Side-chain replacements in a nanobody against a Helicobacter DUF2147 protein

The target was a DUF2147 domain-containing protein from Helicobacter, with the sequence: MRFILFCLFLCIGFTKDISGYYLLPKNEKGIESIVRIFKHDQKYYAYGFASKDGKSAGLDIKNPDATLRNREVRGILFVWDLENQENSNKFFNGRIYNYADGKTYYLKGESIDDMLIFKASVDSKGLFGKTLKWKKMTDEEMRDFIDKDVYFDDVQLQLDKKRK

The starting binder was a nanobody, numbered sequentially along its chain: QVQLQESGGGLVQAGGSLRLSCAASGSISRIVTMGWYRQAPGKQRELLASILGDGYTIYADSVKDRFTISRDNAKNTVYLQINSLKPEDTAVYYCNSLVRVRPLLNKDYWGQGTQVTVSS

Predicted starting complex, target first:
Amino acid sequence: MRFILFCLFLCIGFTKDISGYYLLPKNEKGIESIVRIFKHDQKYYAYGFASKDGKSAGLDIKNPDATLRNREVRGILFVWDLENQENSNKFFNGRIYNYADGKTYYLKGESIDDMLIFKASVDSKGLFGKTLKWKKMTDEEMRDFIDKDVYFDDVQLQLDKKRK
Amino acid sequence: QVQLQESGGGLVQAGGSLRLSCAASGSISRIVTMGWYRQAPGKQRELLASILGDGYTIYADSVKDRFTISRDNAKNTVYLQINSLKPEDTAVYYCNSLVRVRPLLNKDYWGQGTQVTVSS
Repeated sequence: MRFILFCLFLCIGFTKDISGYYLLPKNEKGIESIVRIFKHDQKYYAYGFASKDGKSAGLDIKNPDATLRNREVRGILFVWDLENQENSNKFFNGRIYNYADGKTYYLKGESIDDMLIFKASVDSKGLFGKTLKWKKMTDEEMRDFIDKDVYFDDVQLQLDKKRK
Repeated sequence: QVQLQESGGGLVQAGGSLRLSCAASGSISRIVTMGWYRQAPGKQRELLASILGDGYTIYADSVKDRFTISRDNAKNTVYLQINSLKPEDTAVYYCNSLVRVRPLLNKDYWGQGTQVTVSS
């Protein structure tokens, strides 16, 4: 009886829901993006909305769809459909759009402590790609950035378009 | 164009609790966040808690285990439950709403504040 109760409390895992705010490493433009991961229909999605030093990423000029090139990078849903293997720290089947080159990659990875260690790859099996390390931000660290977040329904509209 | 009305403040003894309410009205269709701040005499205003449009919450470390923010979307009202109150919690508590007013512009709106006084 006590062992079963103890196992139930231990099964309240800290890393199985990766929703939250993350700091990305500097990209090729020197920008440390602040992004939000959220869960929708058992999958994870992400959008960026700020940078640590306040620099703007500007417009989405490299997008393969010319009608999207005048949109701000701020608020783009750039990670979608990332799945979690139940009761694990592993994530699979995601996609990641890189505004810097206009390309979409396959995304998989794992959560370790306050880090998400992702592989973004050209192939679906993750053999040819780059490692990305995203650091989860504390609520205190987010204090100066939360006022730069976006209206969530605008992100939801992008999600809905990807499911068509 | 957004009006915020706080209520629920008052005098309370140390160890007590209060529930603050903030009702939003006016041009409120595009609320980004709602939140609570406080300002004690002679101090800068500090963020206590925020709640996003999809319900995600953020707390200041100093209040994280004693304060709880929640929202009733049907009433456009946000609440702050403040427990285990201490004399250092004495302050004016302000409701804030961040509203998307244009495609790339958020605007802050503030209530007039509600006094919380904690006696020892």

All structures and outcomes described here were computational predictions, and none was confirmed by experiment.

The first design carried L104Q in the binder's CDR3 loop and ranked higher than the starting sequence. Leu104 had rested against the target's Glu72. Gln104 kept that contact and also reached the target's Arg74, forming a hydrogen bond that leucine cannot make, so an amide probably suited this charged patch better. Elsewhere, binder Arg100 no longer lay near the similarly charged Arg74, while binder Arg30 lost its salt bridge to target Asp154. This design became the reference, the best so far and the basis for further replacements.

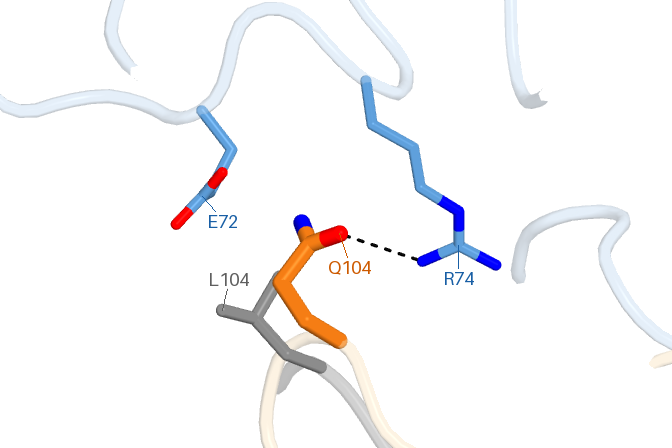
L104Q beside target Glu72 and Arg74, with the old side chain in gray, the new one in orange and target residues in blue. These views use one predicted model apiece and draw its polar contacts as dashes; some don't hold up in repeat predictions, and the text doesn't count them.

The replacement Y56K, in CDR2, was expected to hurt greatly. The ring of Tyr56 had lain against the target's Gly20, Tyr21 and Arg36, whereas the lysine design could not be placed reliably on the target. Losing a broad aromatic surface and bringing a positive charge toward Arg36 were both plausible causes.

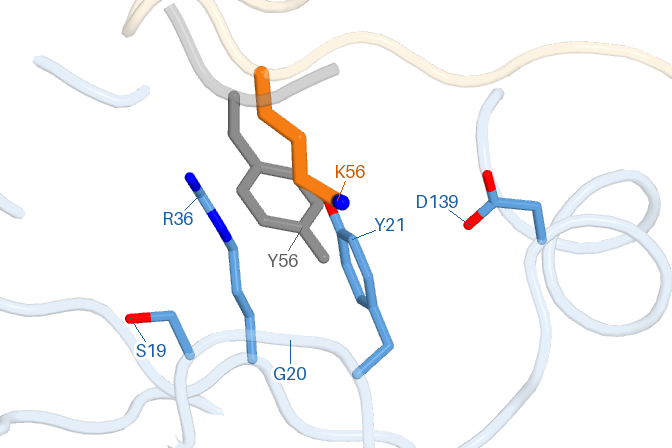
Y56K with target Ser19, Gly20, Tyr21, Arg36 and Asp139.

With Y59D, also in CDR2, the design came out behind in the prediction. Both residues made a hydrogen bond to the target's Asp139 through the binder backbone, but aspartate set a negative charge beside that acidic partner. The repulsion probably outweighed a contact gained between binder Ile58 and target Tyr21, and Tyr59 was retained.

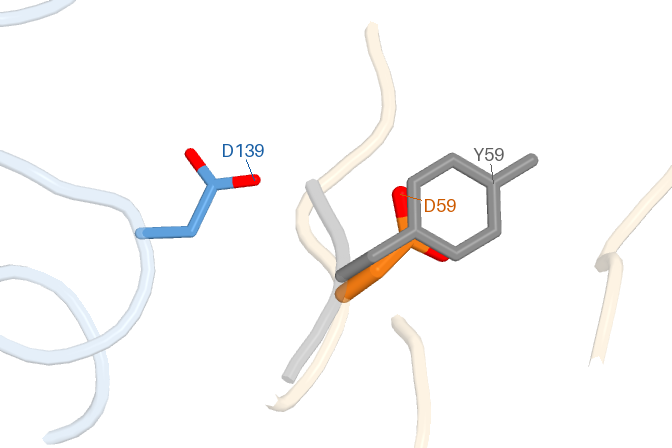
Y59D next to target Asp139.

The CDR2 replacement T57Y ranked far lower than the reference. Threonine and tyrosine alike only grazed the target's Asp139, but the nanobody shifted on the surface. Binder Thr33, Leu47 and Leu52 gained contacts with target Asp149, Ile146 and Tyr21, respectively, while binder Arg30 parted from target Tyr151, and binder Val32 from both Val150 and Tyr151. The cost of the larger side chain therefore seemed indirect, arising from disruption of these CDR1 contacts.

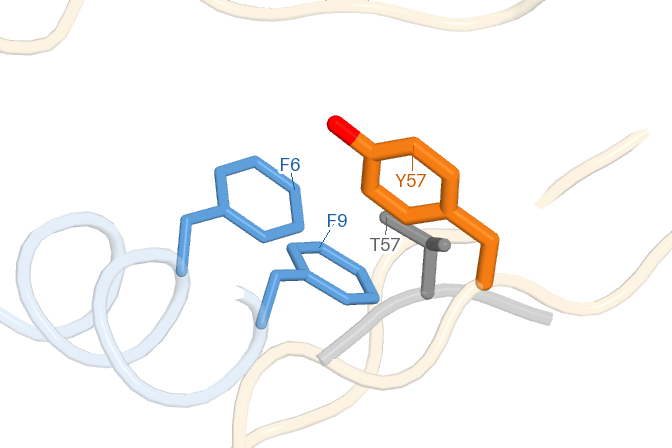
T57Y with target Phe6 and Phe9.

Introducing S29Y into CDR1 gave a design expected to be a much weaker binder. Ser29 had formed a hydrogen bond to the target's Tyr151 through its own backbone, and with tyrosine no dependable binding arrangement emerged. A backbone bond does not itself require serine, so the contacts left the size of this loss unexplained.

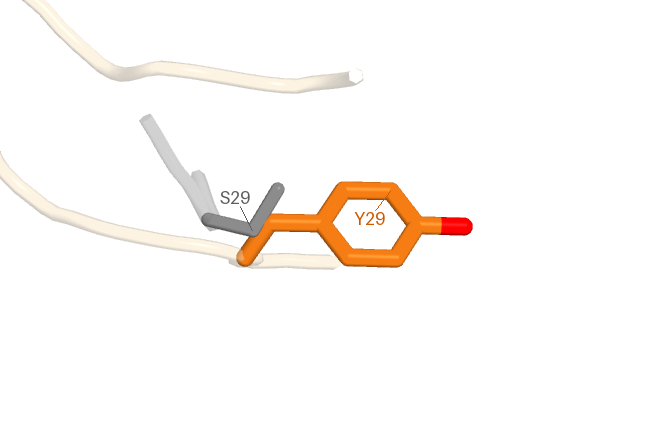
S29Y, with no target residue near enough to be drawn.

V32A, in the same loop, came out far behind in the prediction. Val32 had nestled against the target's Asp149, Val150 and Tyr151, whereas alanine lost these contacts and merely brushed target Asp153. The hydrogen bond from binder Gln104 to target Arg74 also disappeared. A methyl group was apparently too small to fill the space occupied by the branched valine.

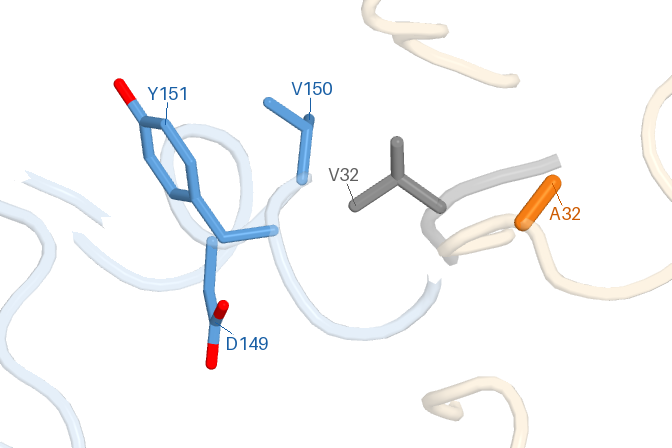
V32A with target Asp149, Val150 and Tyr151.

The next design combined I28T in CDR1 with L52M in CDR2 and was expected to be a stronger binder than the reference. Neither isoleucine nor threonine at position 28 made lasting contact with the target. At position 52, leucine had leaned on the target's Arg36, while methionine lay against its Ile146. A flexible nonpolar chain is a natural partner for isoleucine, but neither replacement was tried alone, so the gain could not be assigned to either. Both were carried into the new reference.

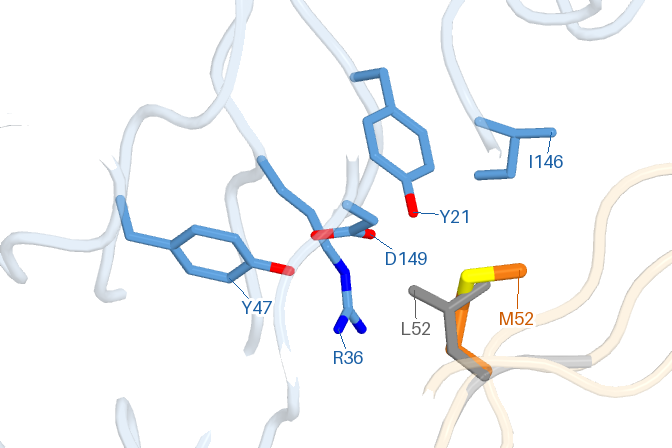
L52M with target Tyr21, Arg36, Tyr47, Ile146 and Asp149.

D54H in CDR2 ranked far lower than this reference. Asp54 had formed a salt bridge with the target's Arg36 and sat against its Phe152; the histidine design had no trustworthy placement. Histidine is bulkier and lacks the negative charge, so loss of the pairing with arginine was a likely cause.

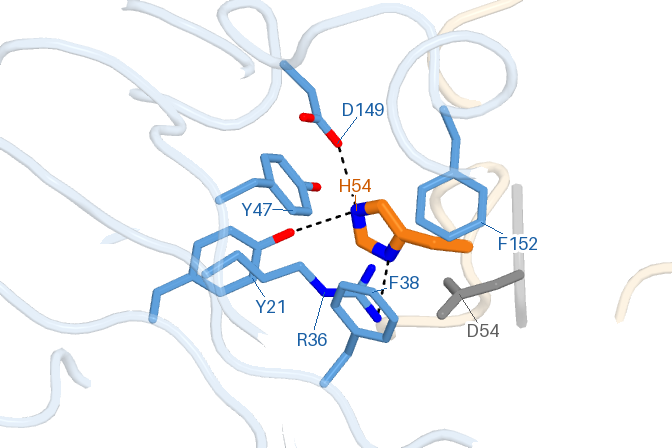
D54H with target Tyr21, Arg36, Phe38, Tyr47, Asp149 and Phe152.

At binder position 56, Y56E was expected to hurt severely. In the reference, Tyr56 covered the target's Ser19, Gly20, Tyr21 and Arg36, and with glutamate the predicted complex became uncertain. Although an acid might in principle pair with Arg36, both positive and negative replacements had now fared badly, which suggested that the site depended on the shape and surface of the ring.

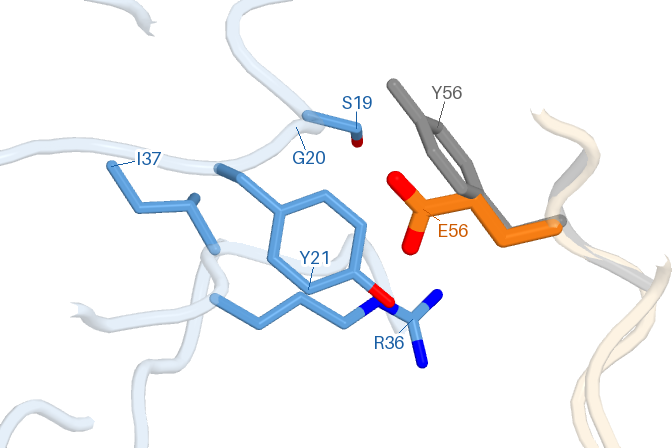
Y56E laid onto the earlier design's pose, with target Ser19, Gly20, Tyr21, Arg36 and Ile37.

The CDR3 replacement R100Q came out ahead in the prediction. Arg100 had contacted the target's Tyr151 and formed a salt bridge with its Asp154, while glutamine only skimmed both. Binder Arg30, however, recovered its own salt bridge with Asp154. The arginines may have been competing for the same acidic partner, so that removing one eased a crowding of positive charge. Gln100 was adopted into the reference.

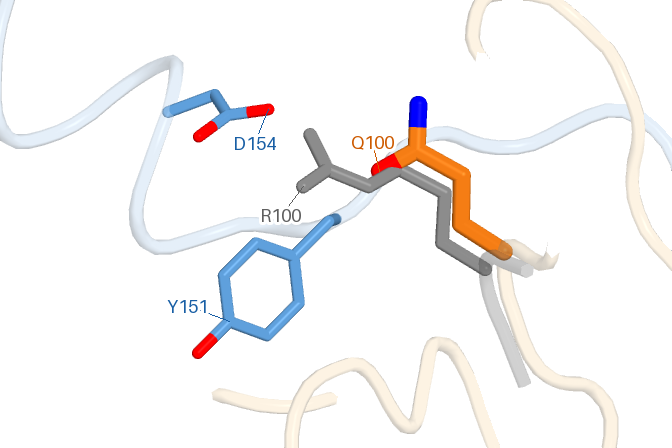
R100Q beside target Tyr151 and Asp154.

A design with D54G in CDR2 was expected to be a far weaker binder. Glycine removed the side chain that had paired with target Arg36 and touched target Phe152, and the nanobody could no longer be positioned with confidence. Added backbone flexibility may have contributed, but the similar result with histidine pointed to the missing carboxylate as the common cause.

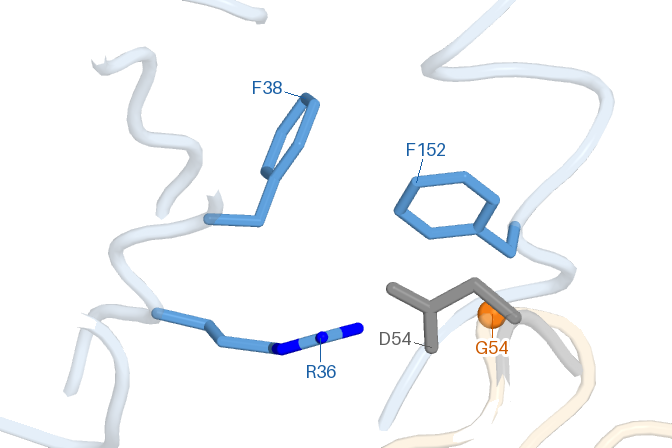
D54G laid onto the earlier design's pose, with target Arg36, Phe38 and Phe152.

I58F, further along CDR2, ranked much lower. Ile58 had touched the target's Asp139 and Ile146, and phenylalanine extended this to its Tyr21 and Met142. Binder Gln100 gained packing against target Tyr151 and a hydrogen bond to its backbone, while target Arg74 exchanged its hydrogen bond with binder Gln104 for one with the backbone of binder Pro103. These contacts did not readily explain so large a loss, and showed that touching more of the target need not improve a design.

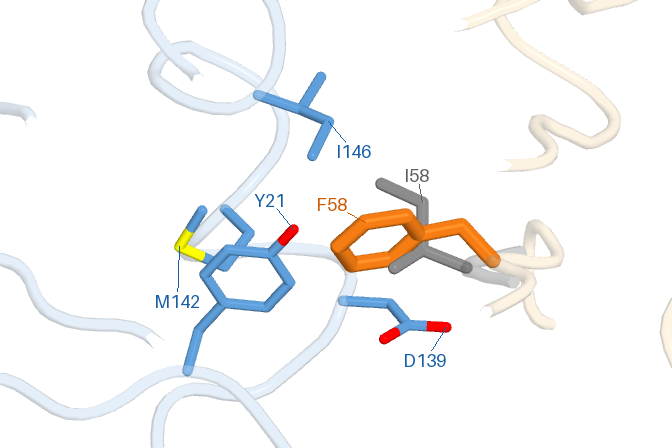
I58F with target Tyr21, Asp139, Met142 and Ile146.

With T33N in CDR1, the design ranked about level with the reference. Thr33 had scarcely reached the target's Ile146, whereas the asparagine amide formed a hydrogen bond to that residue's backbone. Binder Gln100 also settled against target Val150 and Tyr151 and bonded to the backbone of the latter, but binder Gln104 lost its hydrogen bond to target Arg74. The gains and the loss may have cancelled, and Thr33 was kept.

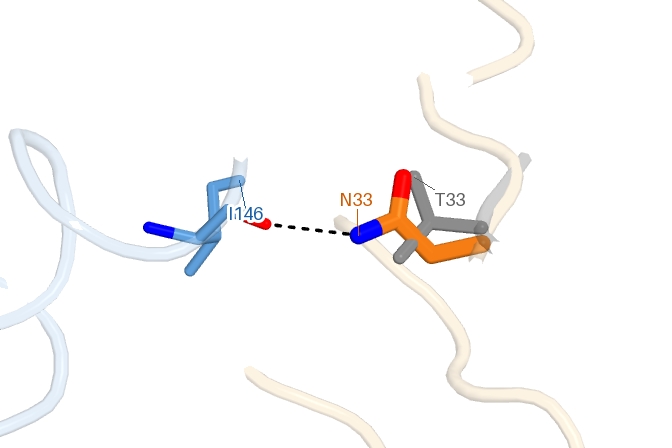
T33N next to target Ile146.

The CDR2 replacement S50A was expected neither to help nor to hurt appreciably. Serine and alanine each made only glancing contact with the target's Ile146, suggesting that the hydroxyl group contributed little. The reference remained unchanged.

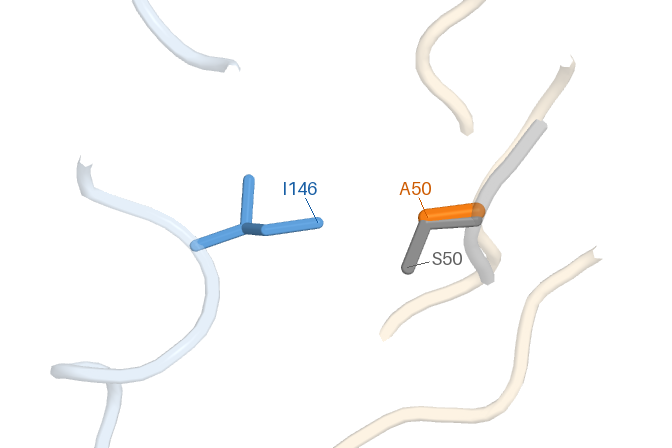
S50A next to target Ile146.

Together, V32W in CDR1 and G53M in CDR2 came out far behind in the prediction. Val32 had fitted against the target's Asp149, Val150 and Tyr151, and Gly53 had lain just within reach of its Phe152. With both enlarged, no reliable complex was obtained. Crowding was a reasonable explanation, although it could not be traced to either replacement alone.

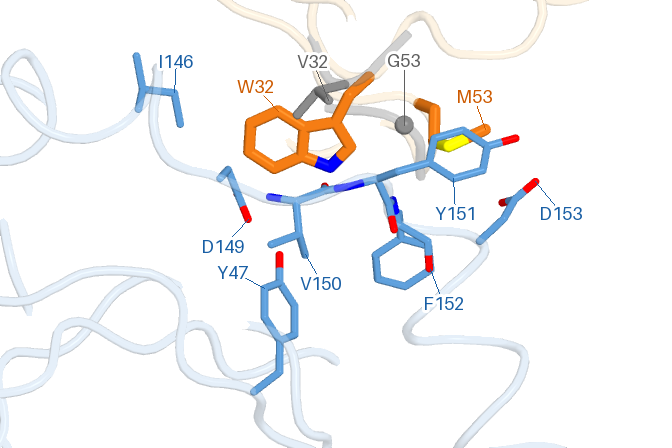
V32W and G53M laid onto the earlier design's pose, with target Tyr47, Ile146 and Asp149 through Asp153.

M52D in CDR2 was expected to hurt considerably. Aspartate gave up methionine's contact with the target's Ile146 and formed a salt bridge with its Arg36, but also lay close to the negatively charged target Asp149. In the binder framework, Asp61 lost both its packing and its backbone hydrogen bond with target Glu140. The new salt bridge apparently could not compensate for the repulsion and the lost contacts, and Met52 stayed.

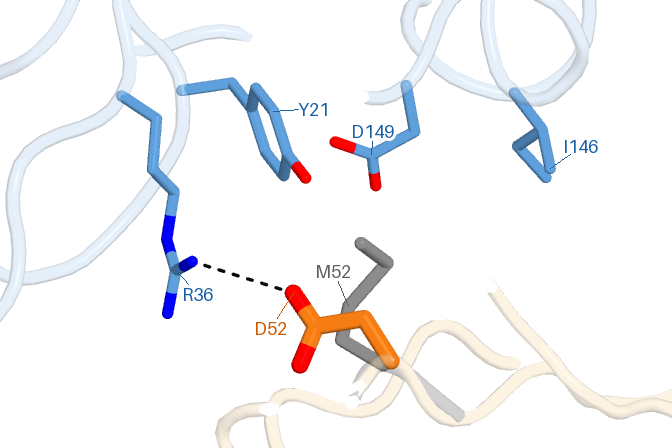
M52D with target Tyr21, Arg36, Ile146 and Asp149.

The best design overall carried I28T, L52M, R100Q and L104Q. It ranked far higher than the starting nanobody, and its interface was predicted with confidence.

Its sequence was: QVQLQESGGGLVQAGGSLRLSCAASGSTSRIVTMGWYRQAPGKQRELLASIMGDGYTIYADSVKDRFTISRDNAKNTVYLQINSLKPEDTAVYYCNSLVQVRPQLNKDYWGQGTQVTVSS

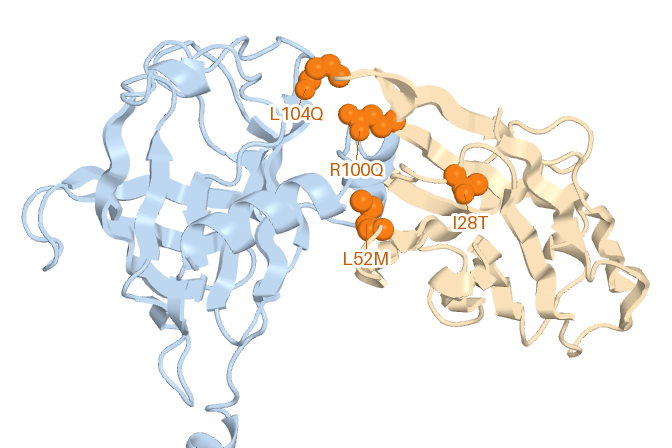
The whole final complex, with the target in pale blue, the binder in pale orange and the side chains that differ from the start as orange spheres.

Taken together, the predictions favored a binder anchored through CDR1 and CDR2. They preferred a compact, branched valine at position 32 against target Asp149, Val150 and Tyr151, an acidic residue at 54 paired with target Arg36, and an aromatic ring at 56 over target Gly20, Tyr21 and Arg36. Around target Ile146 they favored nonpolar side chains, with isoleucine rather than phenylalanine at 58 and methionine at 52, the latter introduced only alongside Thr28. In CDR3, neutral glutamines were preferred at 104, which bonded to target Arg74, and at 100, which left target Asp154 to binder Arg30. Backbone hydrogen bonds from binder Ser29, Tyr59 and Asp61 added to the interface, as did contacts from binder Leu47, Leu98 and Asn106, which were never varied.

The predictions disfavored shrinking binder Val32, removing the acid at 54, placing a charge at 56, and setting aspartate at 52 or 59 near the target's own acidic residues. They also disfavored large rings at 29, 57 and 58, and the joint enlargement of 32 and 53, whereas the modest replacements at 33 and 50 made little difference.